Side-chain changes in a nanobody directed at a ribosomal protein bS18 acetyltransferase

The target is the [ribosomal protein bS18]-alanine N-acetyltransferase from Alphaproteobacteria, with the sequence: MTRPLSPAEMARLHAACFTTPRPWTEAEFADLLSSPLCFALTEDGGLLLGRAVAGEAELLTIAVAQALRRNGLGRRLMQGFLDEAAARGADSAFLEVAASNLAAQALYHAMGFAEAGRRRGYYHSPAGGSEDALILVRSLTKPS

The starting binder is a 112-residue nanobody (VHH), with the sequence: EVQLVESGGGLVQAGGSLRLSCVASGITFGIIFMAWYRQPPGNERDWVATILHKKTLYADSVKGRFTVSRDNAKNTLYLQMNSLEPEDTATYYCWDVQLKIWGQGTLVTVSS

A model of the two together, with the target as the first chain:
Amino acid sequence: MTRPLSPAEMARLHAACFTTPRPWTEAEFADLLSSPLCFALTEDGGLLLGRAVAGEAELLTIAVAQALRRNGLGRRLMQGFLDEAAARGADSAFLEVAASNLAAQALYHAMGFAEAGRRRGYYHSPAGGSEDALILVRSLTKPS
Amino acid sequence: EVQLVESGGGLVQAGGSLRLSCVASGITFGIIFMAWYRQPPGNERDWVATILHKKTLYADSVKGRFTVSRDNAKNTLYLQMNSLEPEDTATYYCWDVQLKIWGQGTLVTVSS
């Protein structure tokens, strides 16, 4: 049984994976993990945080070390998210992803997510530019 | 063939309210994930709101003023718009997320 990642370890992996949106801090990870509505899934080189509330599950973040991305780790973490969300009684799952993050979008589409909204200019870069966030959704009930 | 038909648009004074409807026909399994978008004159189509099984997500510009609801028995999606402002003037469209189909739109004009 592998040891769960600490909030500090989560923050380091997250920072290795993200510039836009900004990486989350150790304090932010610790705060989220203190909530009984949130759950973490971890593997060596990968993490996922989700939240299930009132029949809906939100994917808060997923981070996979670049060297491990073609080894199915992202799909395993996403499958774990879907399973845990369903176990917590969620009927649907949703997430937000940068419009430029084509790799993550491809993963989410492979896991059955579909585009359901778009927040214009949601993410801001230090260079003064902005970028849209896509909202993707998936049913967790049987095919219906 | 599945079709989405919006209605309820019109001219309304600033501060007023309007309720839009989107009726889905030809659907075998009902409406599940639906969204409202709007296209202001001369601008791109903007996301307004999306309804899931039990949760509704809103664009920041409409949060607190607009409410989405659904009547699955009638295969109808609603958009209640309150405290309307001139910048809410747009053609409003419904969108079925799963089927990736648009309605024809209904025009809302908000005058001062």
């Amino acid at each position: 049984m592998t040891r769960p990642l600490s909030p500090a370890e989560m923050a380091r992996l997250h920072a290795a994976c993200f510039t836009t949106p900004r990486p989350w801090t150790e304090a932010e990870f610790a705060d989220l993990l203190s909530s009984p509505l949130c759950f973490a899934l971890t593997e060596d080189g990968g993490l996922l945080l989700g939240r299930a509330v009132a029949g809906e599950a939100e994917l808060l973040t997923i981070a996979v070390a670049q060297a491990l991305r073609r080894n199915g780790l992202g799909r395993r973490l996403m499958q774990g998210f879907l399973d845990e969300a369903a176990a917590r009684g969620a009927d649907s799952a949703f997430l937000e992803v940068a419009a430029s993050n084509l790799a993550a979008q491809a993963l989410y589409h492979a896991m059955g997510f579909a585009e359901a909204g778009r927040r214009r200019g949601y993410y801001h870069s230090p260079a003064g530019g902005s970028e849209d966030a896509l909202i993707l959704v998936r049913s967790l009930t049987k095919p219906s | 063939e599945v079709q989405l038909v919006e209605s309820g648009g019109g001219l309304v004074q600033a501060g007023g309210s309007l309720r839009l409807s989107c009726v889905a026909s030809g659907i075998t399994f009902g409406i599940i994930f639906m969204a409202w978008y709007r296209q202001p004159p001369g601008n791109e189509r903007d996301w307004v709101a999306t309804i899931l099984h039990k949760k509704t997500l809103y664009a920041d510009s409409v949060k607190g003023r607009f409410t989405v609801s659904r009547d699955n028995a009638k295969n109808t999606l609603y958009l209640q718009m309150n405290s309307l402002e001139p910048e809410d003037t747009a053609t409003y469209y419904c969108w079925d997320v799963q089927l990736k189909i648009w309605g024809q739109g209904t025009l809302v004009t908000v005058s001062s």

The site comprises target strand residues E56, S92, F94, A114 to R119, I135 and V137 to S139, with loop residues A54, G55, D91 and R120. At the start, the binder's CDR2 lies against target E56, D91 and F94, while F33 of CDR1 and V97 of CDR3 touch the strands. From the binder's framework, W47 covers target G117 to R119 and I135, and E44 and D46 form salt bridges with target R120.

All structures and binding outcomes described here are computed, and none comes from an assay. Residues are numbered sequentially along each chain, without an antibody numbering scheme. Each design changes the best binder so far, called the working design, and is compared with it.

1. The variant combining F33Y in CDR1 with V97I in CDR3 is predicted to have much lower affinity. In the starting binder, F33 rests against target S92, V137, R138 and S139, and V97 against target A116. Both changes add bulk and may crowd these strands, but the variant cannot be placed reliably on the target, and neither change can be blamed separately.

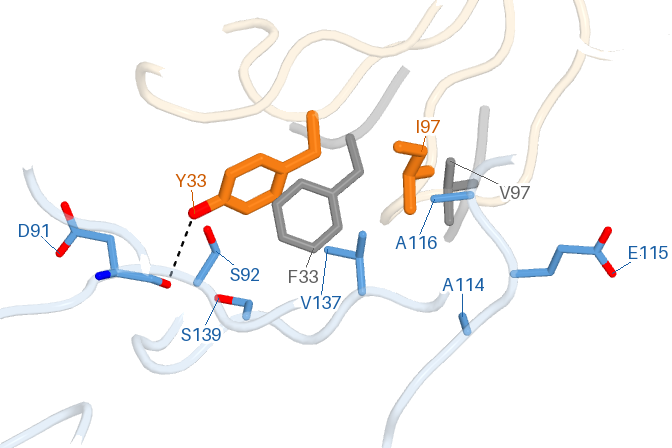
F33Y and V97I near target S92, A116, V137 and S139, with old side chains in gray, new ones in orange and target residues in blue. The close-ups each come from a single predicted structure, whose polar contacts are dashed; some don't hold up in repeat predictions, and the text doesn't count them.

2. Predicted binding by the F33L and L52V variant trails that of the working design by a wide margin. L33 keeps only target V137, and in CDR2, V52 merely grazes target S92 where leucine reached E56, F94 and V137. Binder K54 and L57 also lose contacts. New ones, including a salt bridge from binder K55 to target E56, apparently cannot make up for shrinking two hydrophobic residues together.

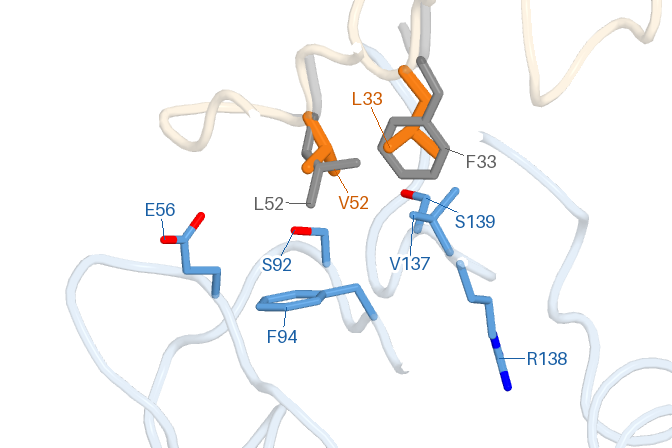
F33L and L52V beside target E56, S92, F94 and V137.

3. Introduced into the binder, F33W gives a computed affinity that is severely compromised. No dependable bound arrangement emerges. The indole may be too large for the space that phenylalanine occupies between target S92 and the V137 to S139 strand.

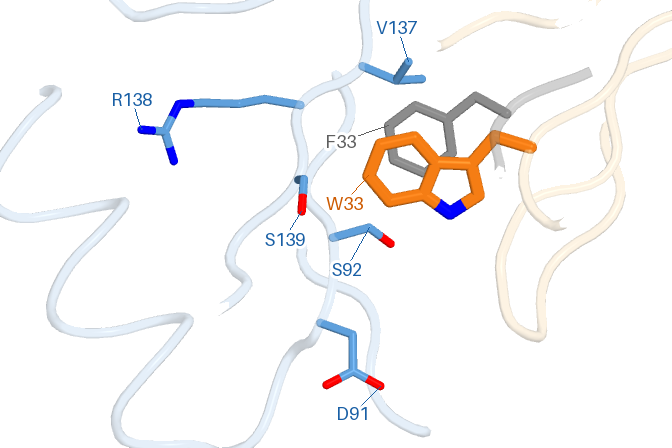
F33W near target S92, V137, R138 and S139.

4. The sequence containing V97F is expected to bind the target far more loosely. Binder V97 sits against target A116, and with phenylalanine there the position of the binder becomes uncertain. Close approach to so small a target residue plausibly leaves no room for a ring.

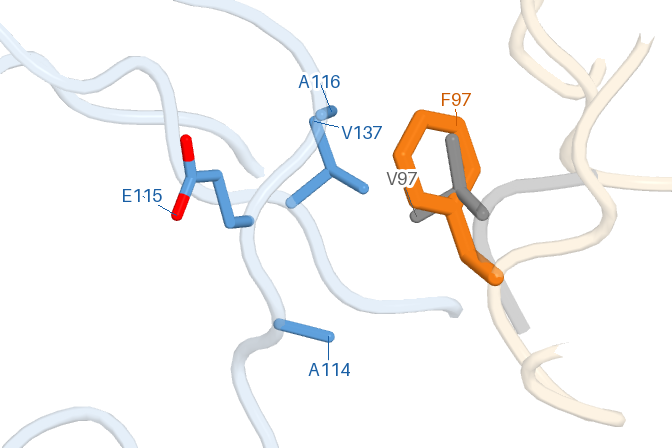
V97F near target A114, E115, A116 and V137.

5. Grafting H53P onto the working design improves its predicted grip on the target. This CDR2 residue exchanges contact with target D91 for contact with S92, and binder K55 loses its backbone hydrogen bond to target E56. The contacts alone do not explain the gain, though proline may hold the loop in a suitable shape by restricting its backbone. H53P is carried forward.

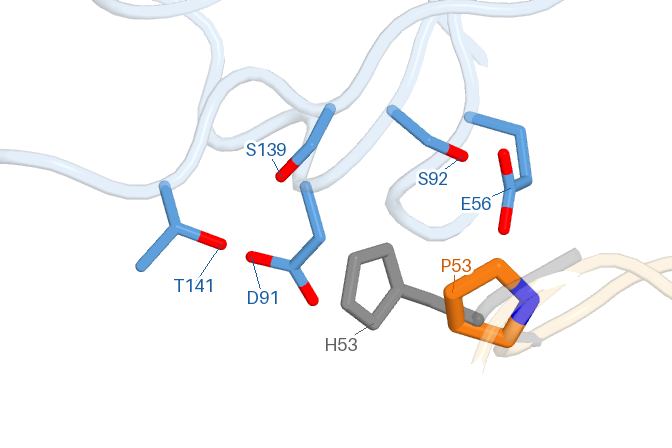
H53P beside target D91 and S92.

6. Carrying F33V, the binder is predicted to attach much less firmly. Valine retains target V137 but loses S92, R138 and S139, and a new contact between binder P53 and target D91 does not compensate. The short, branched side chain seems unable to reach along the strand.

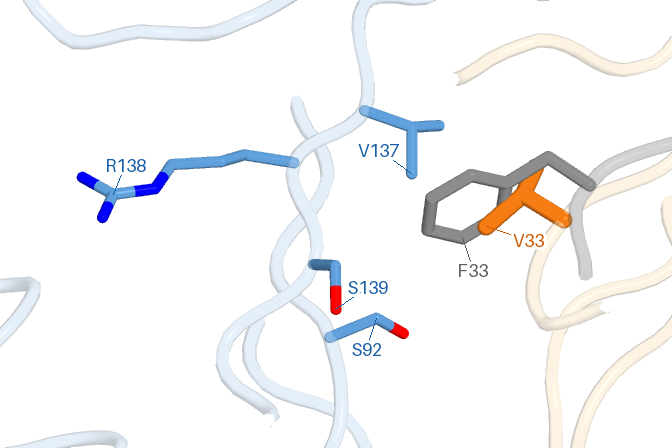
F33V beside target S92, V137, R138 and S139.

7. Variant K54H is predicted to be affinity-enhancing. In CDR2, the lysine touches target E56, bonds to it through the backbone and forms a salt bridge with target D91. Histidine keeps the E56 contacts, replaces the salt bridge with a hydrogen bond, and lies against target G55 and D91. A compact polar ring appears to fit these loops better than a long, flexible cation. K54H joins the working design.

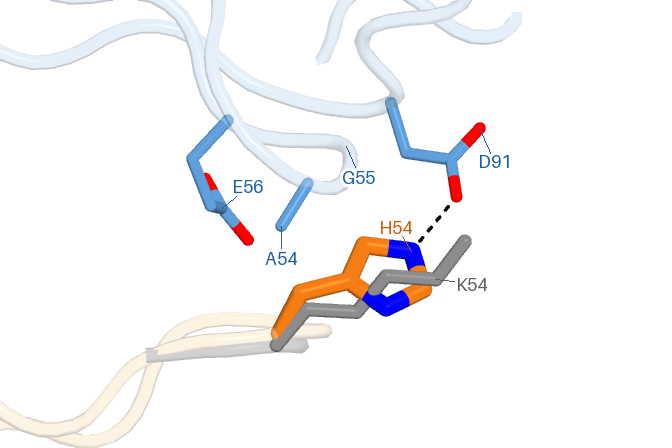
K54H beside target G55, E56 and D91.

8. Modelled binding by the K55E variant falls far behind that of the working design. Both side chains at this CDR2 position lie against target E56 and F94, so the contacts are unchanged. The likely cause is charge, since the change puts a carboxylate beside that of target E56.

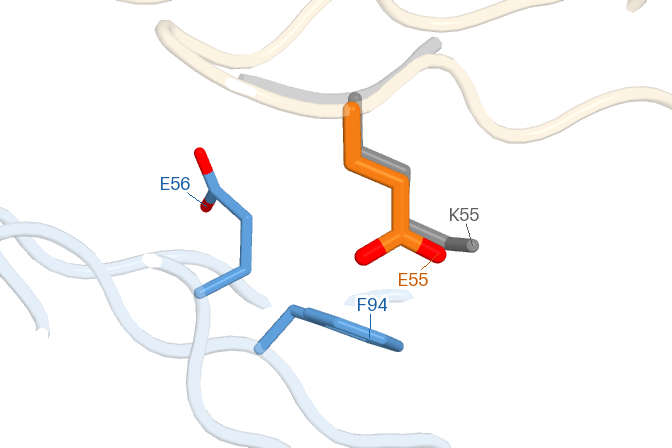
K55E beside target E56 and F94.

9. Introduced together into CDR1, F33L and A35M reduce the predicted affinity. L33 keeps target R138 and S139 but loses S92 and V137. M35 makes fuller contact with target A116, which alanine only brushes, and binder P53 gains target D91. The lost hydrophobic contact may outweigh these additions, but the two changes cannot be separated here.

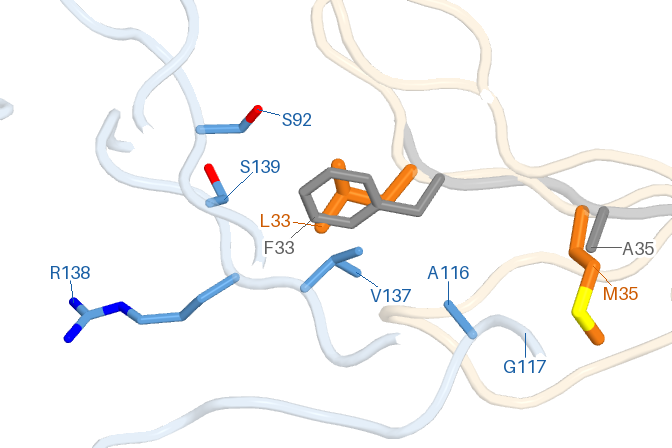
F33L and A35M near target A116, V137, R138 and S139.

10. The sequence containing H54R is computed to bind more loosely. Arginine behaves like the earlier lysine, keeping the contacts with target E56 and forming a salt bridge with D91, but giving up the ring's fit against G55 and D91. This supports the inference that shape matters more than positive charge at this position.

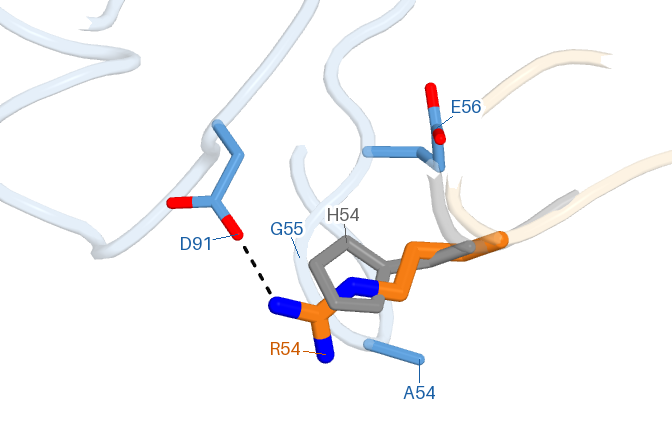
H54R beside target G55, E56 and D91.

11. Grafting F29R and H54K onto the working design loosens its predicted grip. Binder position 29, in CDR1, makes no lasting target contact as either residue. K54 regains its salt bridge with target D91 and loses G55. Because this reverses the gain of design 7, the lysine could account for the decline, and the effect of F29R remains unknown.

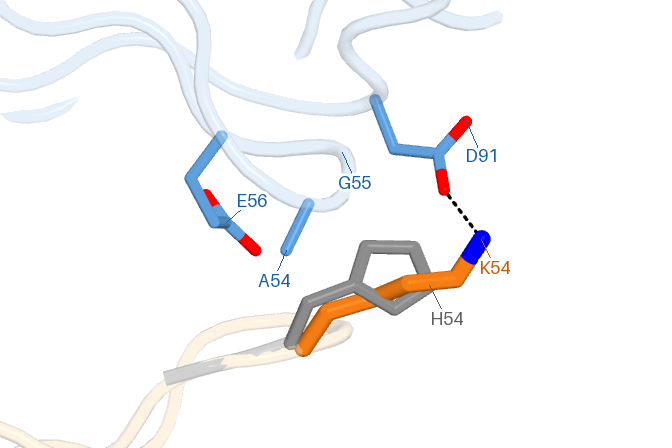
H54K beside target G55, E56 and D91.

12. Carrying F33Y, the binder is expected to attach less firmly. Tyrosine still touches target S92 and S139 but no longer V137 or R138, perhaps because its hydroxyl displaces the ring. The loss is milder than in design 1, which hints at a cost from V97I there, although the working design has since changed.

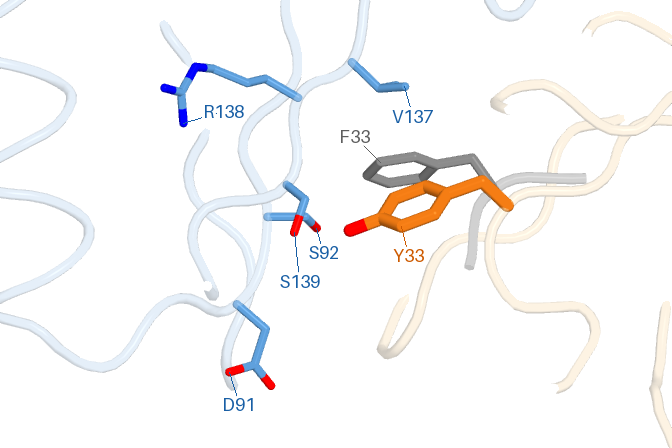
F33Y beside target S92, V137, R138 and S139.

13. The variant with F33E and H54V is predicted to be strongly affinity-lowering. It has no convincing placement on the target, so the explanation rests on chemistry alone. Glutamate would bring a charge to the hydrophobic target V137, and valine could not supply histidine's side-chain hydrogen bond to target D91. Either or both may be responsible.

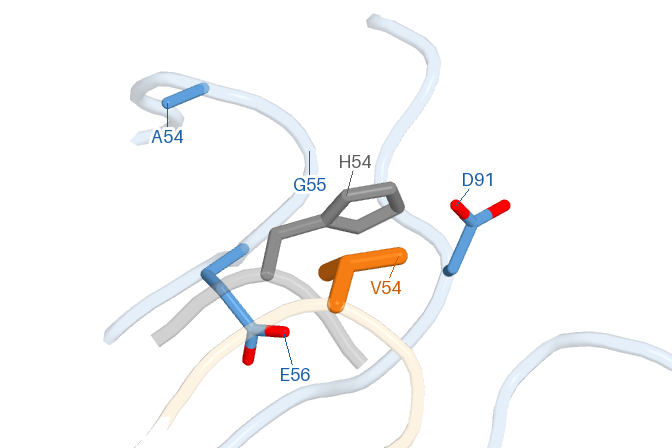
H54V near target G55, E56 and D91.

14. Computed binding by the F33W and L57S variant is far weaker than that of the working design. Again the complex cannot be modelled with confidence. Serine would remove the hydrophobic cover that L57 of CDR2 gives target F94 and I135, but F33W alone causes a large loss in design 3, so the cost of L57S is undetermined.

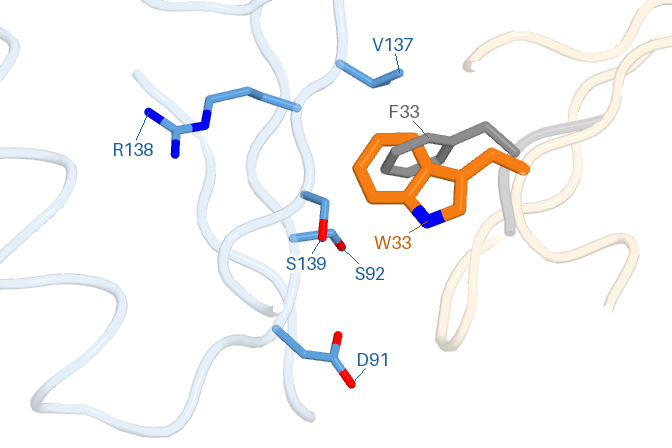
F33W near target S92, V137, R138 and S139.

15. Introduced into the binder, F33L and Y58W give an improved predicted affinity. L33 gives up target S92 but holds V137, R138 and S139 together, unlike the leucines of designs 2 and 9. In CDR2, W58 keeps tyrosine's backbone hydrogen bond to target R119. Elsewhere, binder Y37 and W95 gain hydrogen bonds to the backbone of target G117 and E115, respectively, and binder P53 touches target D91. The binder may be settling more closely against the strand, but neither change can be credited alone. Both are carried forward.

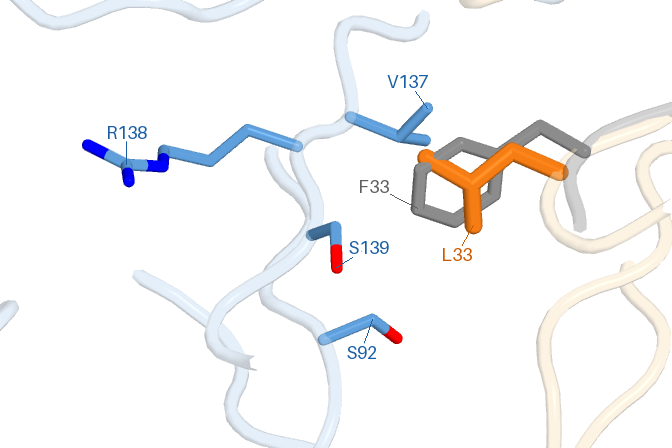
F33L beside target S92, V137, R138 and S139.

16. The sequence containing L52P is predicted to bind more loosely. Proline keeps target E56 but loses F94 and V137, and the neighbouring binder P53 loses target D91 and S92. Binder T50 gains only a contact with target A116. Proline probably lacks leucine's reach, and two consecutive prolines may also distort CDR2.

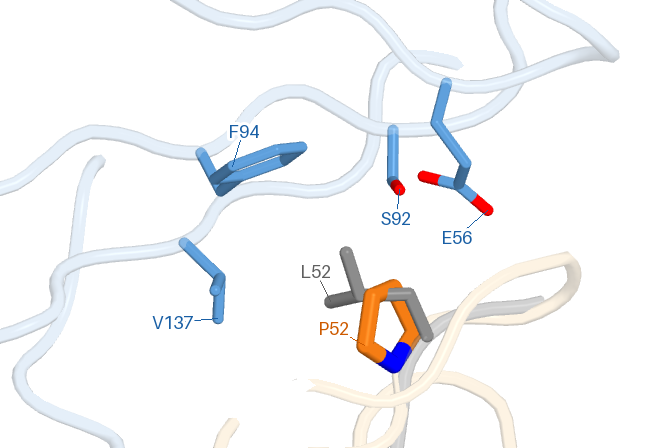
L52P beside target E56, S92, F94 and V137.

The best binder overall is design 15, which carries F33L, H53P, K54H and Y58W. It is predicted to bind far better than the starting nanobody, and its interface is modelled with confidence. Its sequence is: EVQLVESGGGLVQAGGSLRLSCVASGITFGIILMAWYRQPPGNERDWVATILPHKTLWADSVKGRFTVSRDNAKNTLYLQMNSLEPEDTATYYCWDVQLKIWGQGTLVTVSS

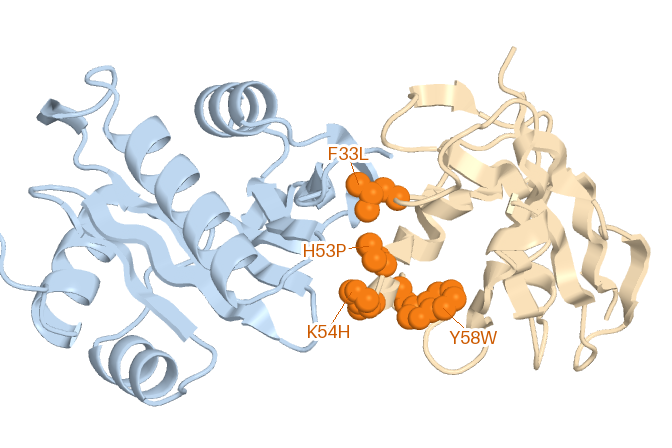
The whole final complex, with the target in pale blue, the binder in pale orange and the side chains that differ from the start as orange spheres.

The predictions favor a binder that covers the target's strands with closely fitted hydrophobic side chains. Binder position 33 suits phenylalanine, or leucine when accompanied by W58, lying along target V137 to S139. Leucine at 52 spans target F94 and V137, L57 covers F94 and I135, and the small V97 fits against A114, A116 and V137. Beside target G55, E56, D91 and S92, the favored binder residues are proline at 53, histidine at 54 and lysine at 55.

The remaining anchors are binder W47 over target G117 to R119 and I135, the salt bridges from binder E44 and D46 to target R120, and hydrogen bonds from binder Y37, W47, T50, W58 and W95 to the target's E115 to R119 stretch. None of these residues is changed on its own, so their individual worth is untested.

The predictions disfavor tryptophan, valine and tyrosine at binder position 33, phenylalanine at 97, long cations in place of histidine at 54, and an acid at 55 beside target E56. They also disfavor proline at 52 and, less certainly, valine, both of which lose contact with target F94 and V137.